User: How can a nanobody grip a site that mixes hydrophobic side chains with histidines and acids? The target is a bacterial cupin domain protein.

Target sequence: MPRYHLIDIPSLPGIECPCGTARRAFVDVDAFPGTLHVTDISSDAQVHYHKEHTETYYILECGPEAALELDGERVPVKAGAACVIPPGVRHRAVGAMKVLIVCLPEFDEADEHFD

Starting nanobody: EVQLVESGGGLVQAGGSLRLSCAASGFTFSSNAMGWYRQAPGKQRVVVASINSKGKTIYANSVKGRFTISRDNAKNTVYLQMNSLKPEDTAVYYCARFKFSGDRFGVSWGQGTQVTVSS

A model of the two together, with the target as the first chain:
């Protein structure tokens, strides 16, 4: 087994999603207890929250209208912004941006909740 | 329960072809994106092709022009036609179902099918 795992995320083919194009790394790395995506967001996402999972966003690139909507508050962001989103916080990305997203523990579609 | 069953792997000479199939159940097949990952020994499992519910396809550069992903929604089946195979295509190939949630996705896997390309 390799002692470390390195991947060039931009070279991965993207997966088209409703909000843009998502790339997921380390899908089979047991030592990594979470989920890592880099997503090019081109359309606003639906507001959601988690009951068990914490998300962290790191803004890699963004347009002038980029914001995070957090519990109904629109918070403008710039490249370099980071946000930890604990369970219970309603959130979505707004505007065009490229974001690094870490979800802990591993993403579970059953823990995606909507109002 | 999502179930994905791959078939069609085997041993083939370089330059040859194989067609992989993946039978899917336990979800609404026609509304989900599907794909194929592969994992060579000692390497990370990486996506090589995907196809969305409307039939749009995306390929890794290393397989573009040689591999074709397709789907048959009536049979709940996704295919990977692999042509001009090279020894570096040797890997376990996994059928994948993608579940989107906003800006992320979950992945469900099959058990995998071995493809071995001899030089």
């Amino acid at each position: 087994m390799p002692r470390y795992h390195l991947i060039d995320i931009p070279s991965l083919p993207g997966i088209e999603c409703p909000c843009g194009t998502a790339r997921r790394a380390f899908v089979d790395v047991d030592a990594f207890p979470g989920t890592l995506h880099v997503t090019d967001i081109s359309s606003d996402a639906q507001v959601h929250y988690h009951k068990e999972h914490t998300e962290t966003y790191y803004i890699l690139e963004c347009g002038p209208e980029a914001a995070l909507e957090l519990d109904g508050e629109r918070v403008p962001v710039k490249a370099g912004a980071a946000c930890v989103i604990p369970p219970g916080v309603r959130h979505r990305a707004v505007g065009a941006m490229k974001v690094l997203i870490v979800c802990l523990p591993e993403f579970d579609e059953a823990d995606e909740h909507f109002d | 329960e999502v179930q994905l069953v791959e078939s069609g792997g085997g041993l083939v000479q370089a330059g040859g072809s194989l067609r992989l199939s993946c039978a899917a159940s336990g979800f609404t097949f026609s509304s989900n994106a599907m794909g194929w990952y592969r994992q060579a020994p000692g390497k990370q499992r990486v996506v090589v092709a995907s196809i969305n519910s409307k039939g749009k396809t995306i390929y890794a550069n290393s397989v573009k022009g040689r591999f074709t992903i397709s789907r048959d929604n009536a049979k709940n089946t996704v295919y990977l036609q692999m042509n001009s195979l090279k020894p570096e295509d040797t890997a376990v190939y996994y059928c994948a179902r993608f579940k989107f949630s906003g800006d992320r996705f979950g992945v469900s896997w099959g058990q995998g099918t071995q493809v071995t390309v001899s030089s």

Expert: It has to cover the greasy surfaces without leaving buried polar groups unpaired. All structures and binding outcomes here are computed predictions, not experimental measurements. Numbering is sequential along each chain, with no antibody scheme.

User: The first step pairs Ala33Pro in CDR1 with Asp103Gly in CDR3. What happens?

Expert: By the model, this variant is far less likely to bind, so the start remains the parent, the design each step builds on. No reliable pose emerges. Binder Ala33 has no steady contact, whereas Asp103 hydrogen bonds to target Thr39 and Tyr57. Glycine removes that side chain and proline may distort CDR1, so either could be responsible.

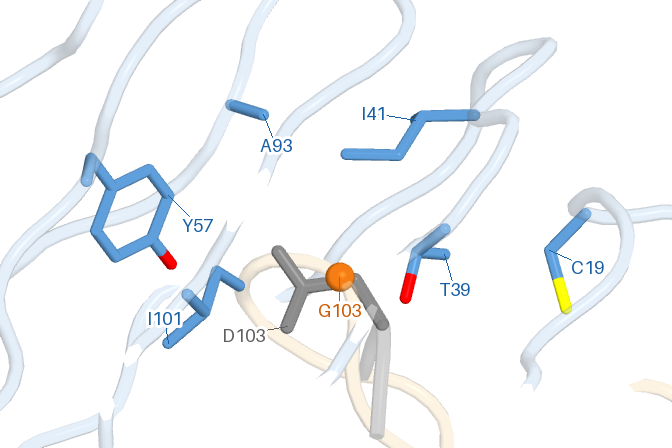
Asp103Gly, with the old side chain gray, the new residue orange, and target residues including Thr39, Tyr57 and Ile101 blue. The close-ups each come from a single predicted structure, whose polar contacts are dashed; some don't hold up in repeat predictions, and the text doesn't count them.

User: What about Asp103Met with Phe105Met?

Expert: Binding is predicted to be less likely, and the parent stays. Binder Met103 adds contacts with target Cys19 and Ala93 but loses the Tyr57 hydrogen bond. Met105 keeps its backbone bonds to target Arg24 and His37, yet packs only against Ile15, whereas phenylalanine also covers Ala22, Arg24 and His37.

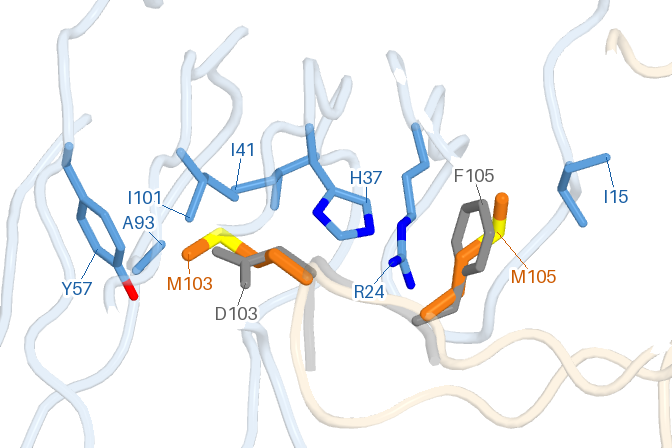
Asp103Met and Phe105Met near target Ile15, Arg24, His37 and Tyr57.

User: And Ile58Asp in CDR2 with Arg104Met in CDR3?

Expert: The model finds this design more likely to bind, and it becomes the parent. Binder Asp58 stays against target Pro13 and adds a hydrogen bond to the Gly14 backbone, as does binder Ser50. Met104 gives up arginine's bonds to target His48, His50, Glu55 and Glu112, but keeps its packing and also reaches target Cys103. A neutral side chain may be easier to bury there, though either mutation could supply the gain.

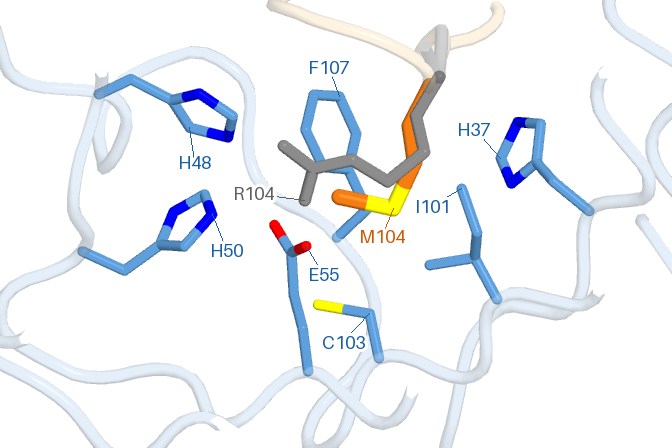
Arg104Met among target His37, His48, His50, Glu55 and Cys103.

User: How do Phe105Ile and Gly106Ser fare?

Expert: The predicted chance of binding is about the same, so neither is kept. Binder Ile105 retains the backbone bonds but stops packing against target Arg23 and Arg24. Ser106 gains a hydrogen bond to target Glu109, with no clear net benefit.

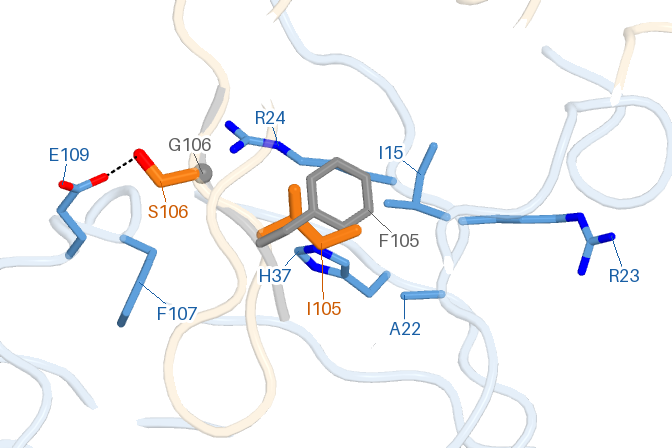
Phe105Ile and Gly106Ser beside target Arg23, Arg24, His37 and Glu109.

User: What does Asn52Tyr with Asp103Gly do?

Expert: It makes binding far less likely in the model, with no dependable pose, and is dropped. Binder Asn52 only grazes target Glu16, while Asp103 bonds to target Thr39 and Tyr57. Both steps containing Gly103 fare badly, suggesting a lost anchor or an overly flexible loop, although neither isolates it.

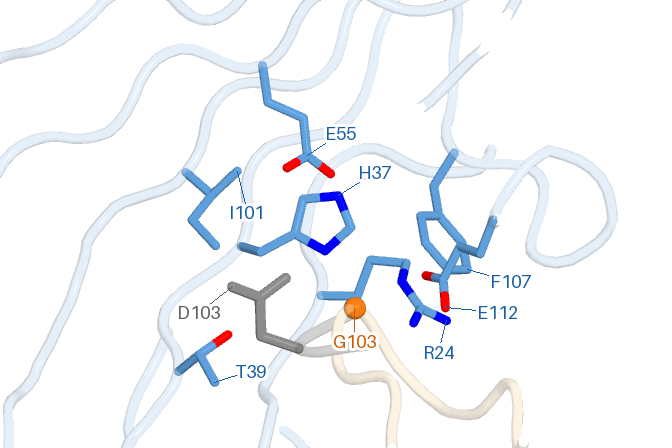
Asp103Gly with target Thr39, Glu55 and Ile101.

User: Ser101Thr and Phe105Ser?

Expert: This pair is far less likely to bind, by the model, and is not kept. Its placement is uncertain. In the parent, Ser101 hydrogen bonds to target Glu112, and Phe105 lies across the target patch around Ile15 and Ala22. Serine is probably too small and polar to replace that ring.

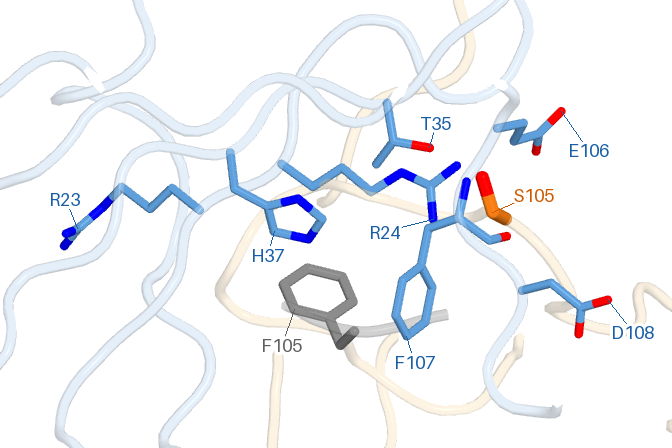
Phe105Ser laid onto the parent's pose, near target Arg23, Arg24 and His37.

User: What about Ala33Thr with Lys56Ser?

Expert: The model sees little difference, and the parent stands. Binder residue 33 remains at the fringe of the interface. Ser56 loses lysine's salt bridge to target Glu16, which suggests that this bridge contributes little.

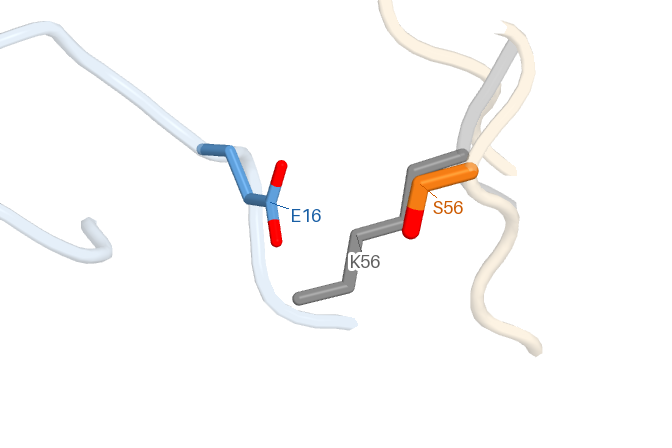
Lys56Ser beside target Glu16.

User: And Asp103Glu with Phe105His?

Expert: Predicted binding becomes far less likely, so both are discarded. There is no trustworthy pose to inspect. Binder Asp103 already sits near the like charge of target Glu55, which a longer acid might approach more closely, while histidine brings polarity to phenylalanine's patch.

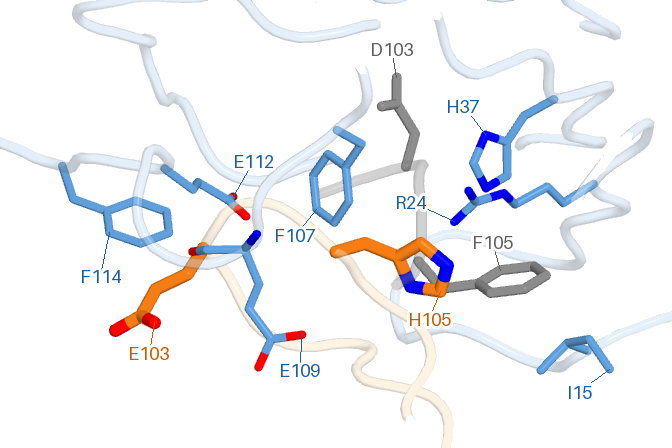
Asp103Glu and Phe105His laid onto the parent's pose, with target Ile15, Arg24, His37 and Glu112.

User: What follows from Ser101Arg and Phe105Pro?

Expert: The variant is less likely to bind, according to the model, and is set aside. Binder Arg101 meets target Phe114 but loses the Glu112 hydrogen bond. Pro105, which has no backbone NH, loses the bonds to target Arg24 and His37 and packs only against Ala22.

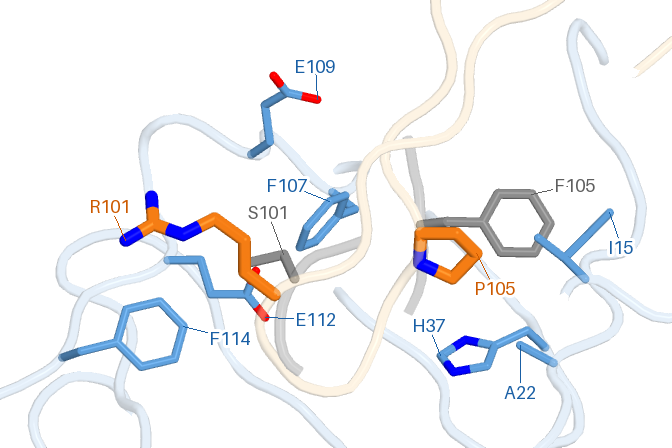
Ser101Arg and Phe105Pro near target Ala22, His37, Glu112 and Phe114.

User: How about Ser50Thr with Phe105Ile?

Expert: It is about as likely to bind as the parent, by the model, so nothing carries forward. Binder Thr50 keeps the bond to target Gly14 and adds contact with Pro13. Ile105 again holds its backbone bonds and covers target Ile15, Ala22 and His37, so an aromatic ring seems dispensable.

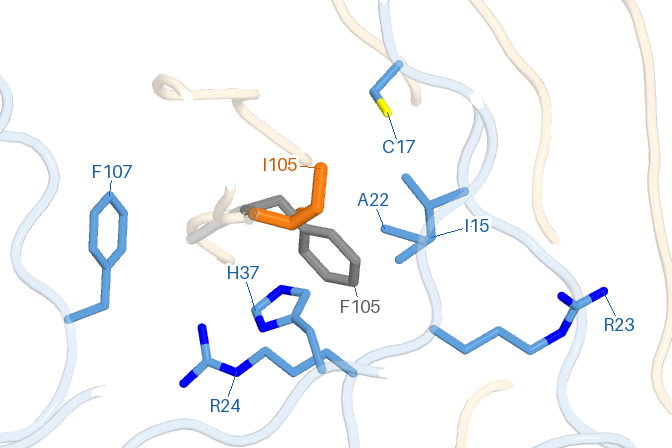
Phe105Ile with target Ile15, Ala22, Arg24 and His37.

User: And Asp103Leu with Met104Arg?

Expert: The model rates binding less likely, and the parent is retained. Binder Leu103 packs more widely but, like methionine, cannot keep the hydrogen bond to target Tyr57. Arg104 regains the salt bridge to target Glu55 and loses target Cys103. Either change could carry the cost.

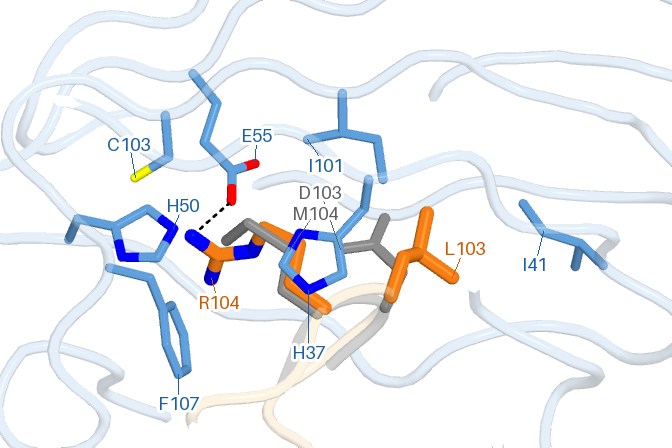
Asp103Leu and Met104Arg among target Ile41, His50, Glu55 and Cys103.

User: What happens with Arg97Leu and Phe100Glu in CDR3?

Expert: Together they make binding more likely in the model, giving a new parent. Binder Leu97 loses the salt bridge to target Glu109, and Glu100 keeps only target Cys17 from phenylalanine's wider footprint. Elsewhere, binder Asn61 gains a backbone bond with target Ser11. The contacts at the mutated positions do not explain the improvement.

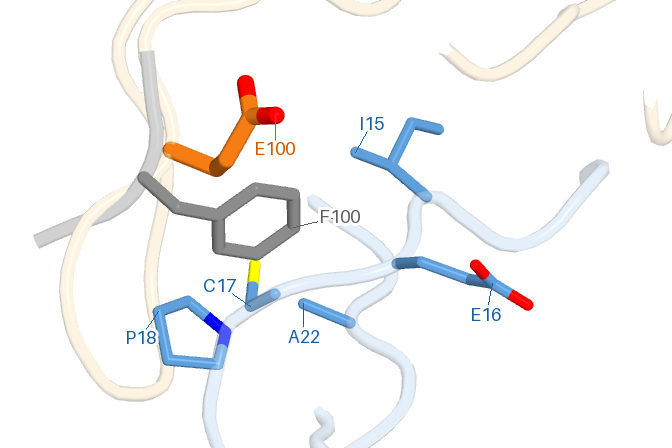
Phe100Glu beside target Ile15, Glu16, Cys17 and Ala22.

User: Phe98Pro and Ser101Tyr?

Expert: That design is predicted to be far less likely to bind, has no convincing pose, and is dropped. In the parent, Phe98 rests on target Ile15 and Ser101 bonds to target Glu112. Proline may bend CDR3, or tyrosine may crowd serine's space.

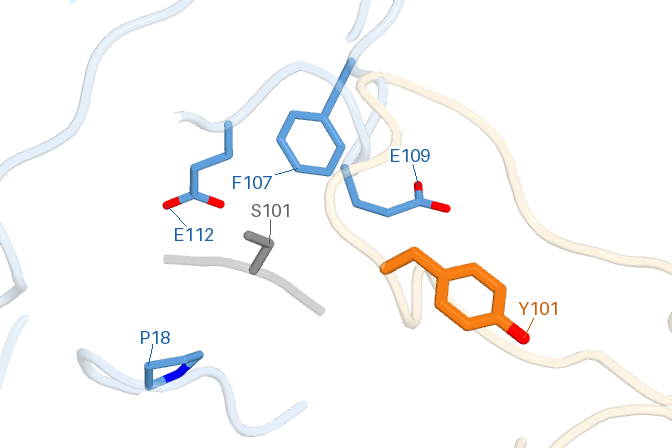
Ser101Tyr laid onto the parent's pose, near target Phe107, Glu109 and Glu112.

User: What about Lys56His and Tyr59Asn in CDR2?

Expert: The modelled likelihood of binding hardly moves, leaving the parent in place. Binder His56 loses the bridge to target Glu16, again at no evident cost. Either residue at binder position 59 only brushes target Ser11 and Pro13.

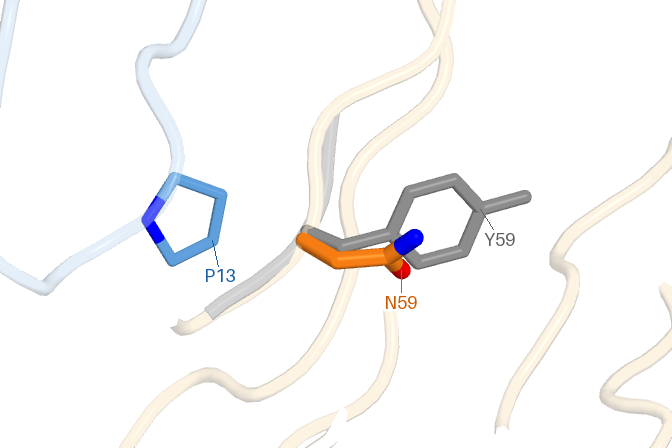
Tyr59Asn near target Pro13.

User: How do Met104His and Phe105Leu compare?

Expert: By the model, they leave the nanobody far less likely to bind, and neither is kept. Binder His104 hydrogen bonds to target Glu55 but loses target Ile101. Leu105 makes much the same contacts as the tolerated isoleucine, so suspicion falls on the polar histidine, though leucine's shape could also matter.

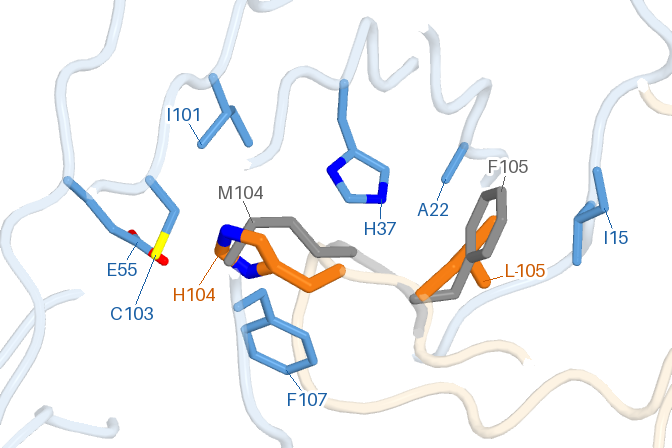
Met104His and Phe105Leu with target Ile15, His37, Glu55 and Ile101.

User: And Phe98Leu with Gly106Leu?

Expert: Binding is far less likely in the prediction, so the parent stays. Binder Leu98 still touches target Ile15, and Leu106 adds packing against target Phe107 and Glu109, while binder Asn61 loses target Ser11. Bulk at 106 may shift the nanobody, but the contacts do not explain so large a drop.

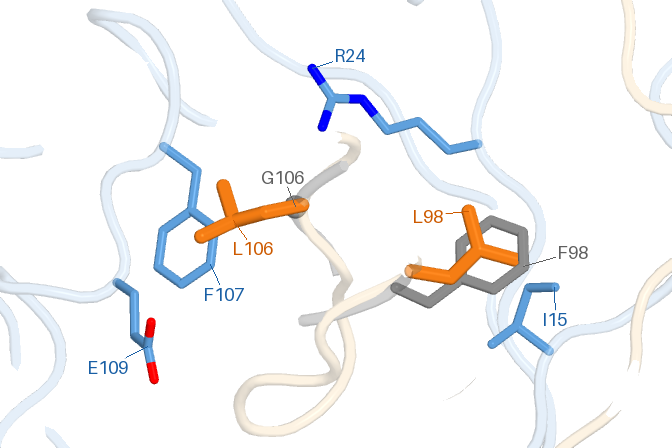
Phe98Leu and Gly106Leu near target Ile15, Phe107 and Glu109.

User: Which design comes out best overall?

Expert: The one carrying Ile58Asp, Arg97Leu, Phe100Glu and Arg104Met, which the model finds far more likely to bind than the start, with a confidently predicted interface.

Its sequence: EVQLVESGGGLVQAGGSLRLSCAASGFTFSSNAMGWYRQAPGKQRVVVASINSKGKTDYANSVKGRFTISRDNAKNTVYLQMNSLKPEDTAVYYCALFKESGDMFGVSWGQGTQVTVSS

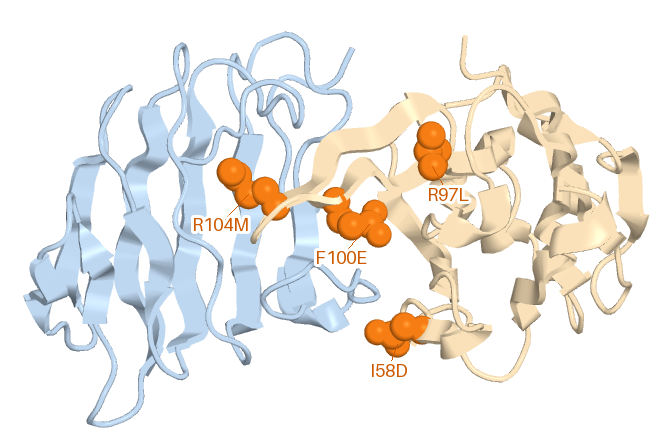
The final complex, with the target pale blue, the binder pale orange, and side chains that differ from the start as orange spheres.

User: So what does this target want from a binder?

Expert: The predictions favor an interface centred on binder positions 103 to 105, set against the target's strands. At 103 they favor aspartate, which hydrogen bonds to target Tyr57. At 104 they favor neutral, flexible methionine against target His37, Ile101, Cys103 and Phe107. Position 105 suits phenylalanine or isoleucine, covering target Ile15 and Ala22 while its backbone bonds to Arg24 and His37.

Around that core, the favored binder puts Phe98 on target Ile15, small polar Ser101 at target Glu112, and Ser50 and Asp58 at the target's Gly14 backbone, with Asp58 also pairing with target Arg23. Framework Tyr37 and Trp109 cover target Val27, and framework Val47 covers target Leu12 and Pro13. Binder Leu97 and Glu100 are favored as a pair, while positions 56 and 59 appear tolerant.

The predictions disfavor designs that replace binder Asp103, put arginine or histidine at 104, put polar residues or proline at 105, replace Phe98, enlarge Ser101, or put leucine at 106. Because the mutations come in pairs, each of these single-position preferences remains an inference.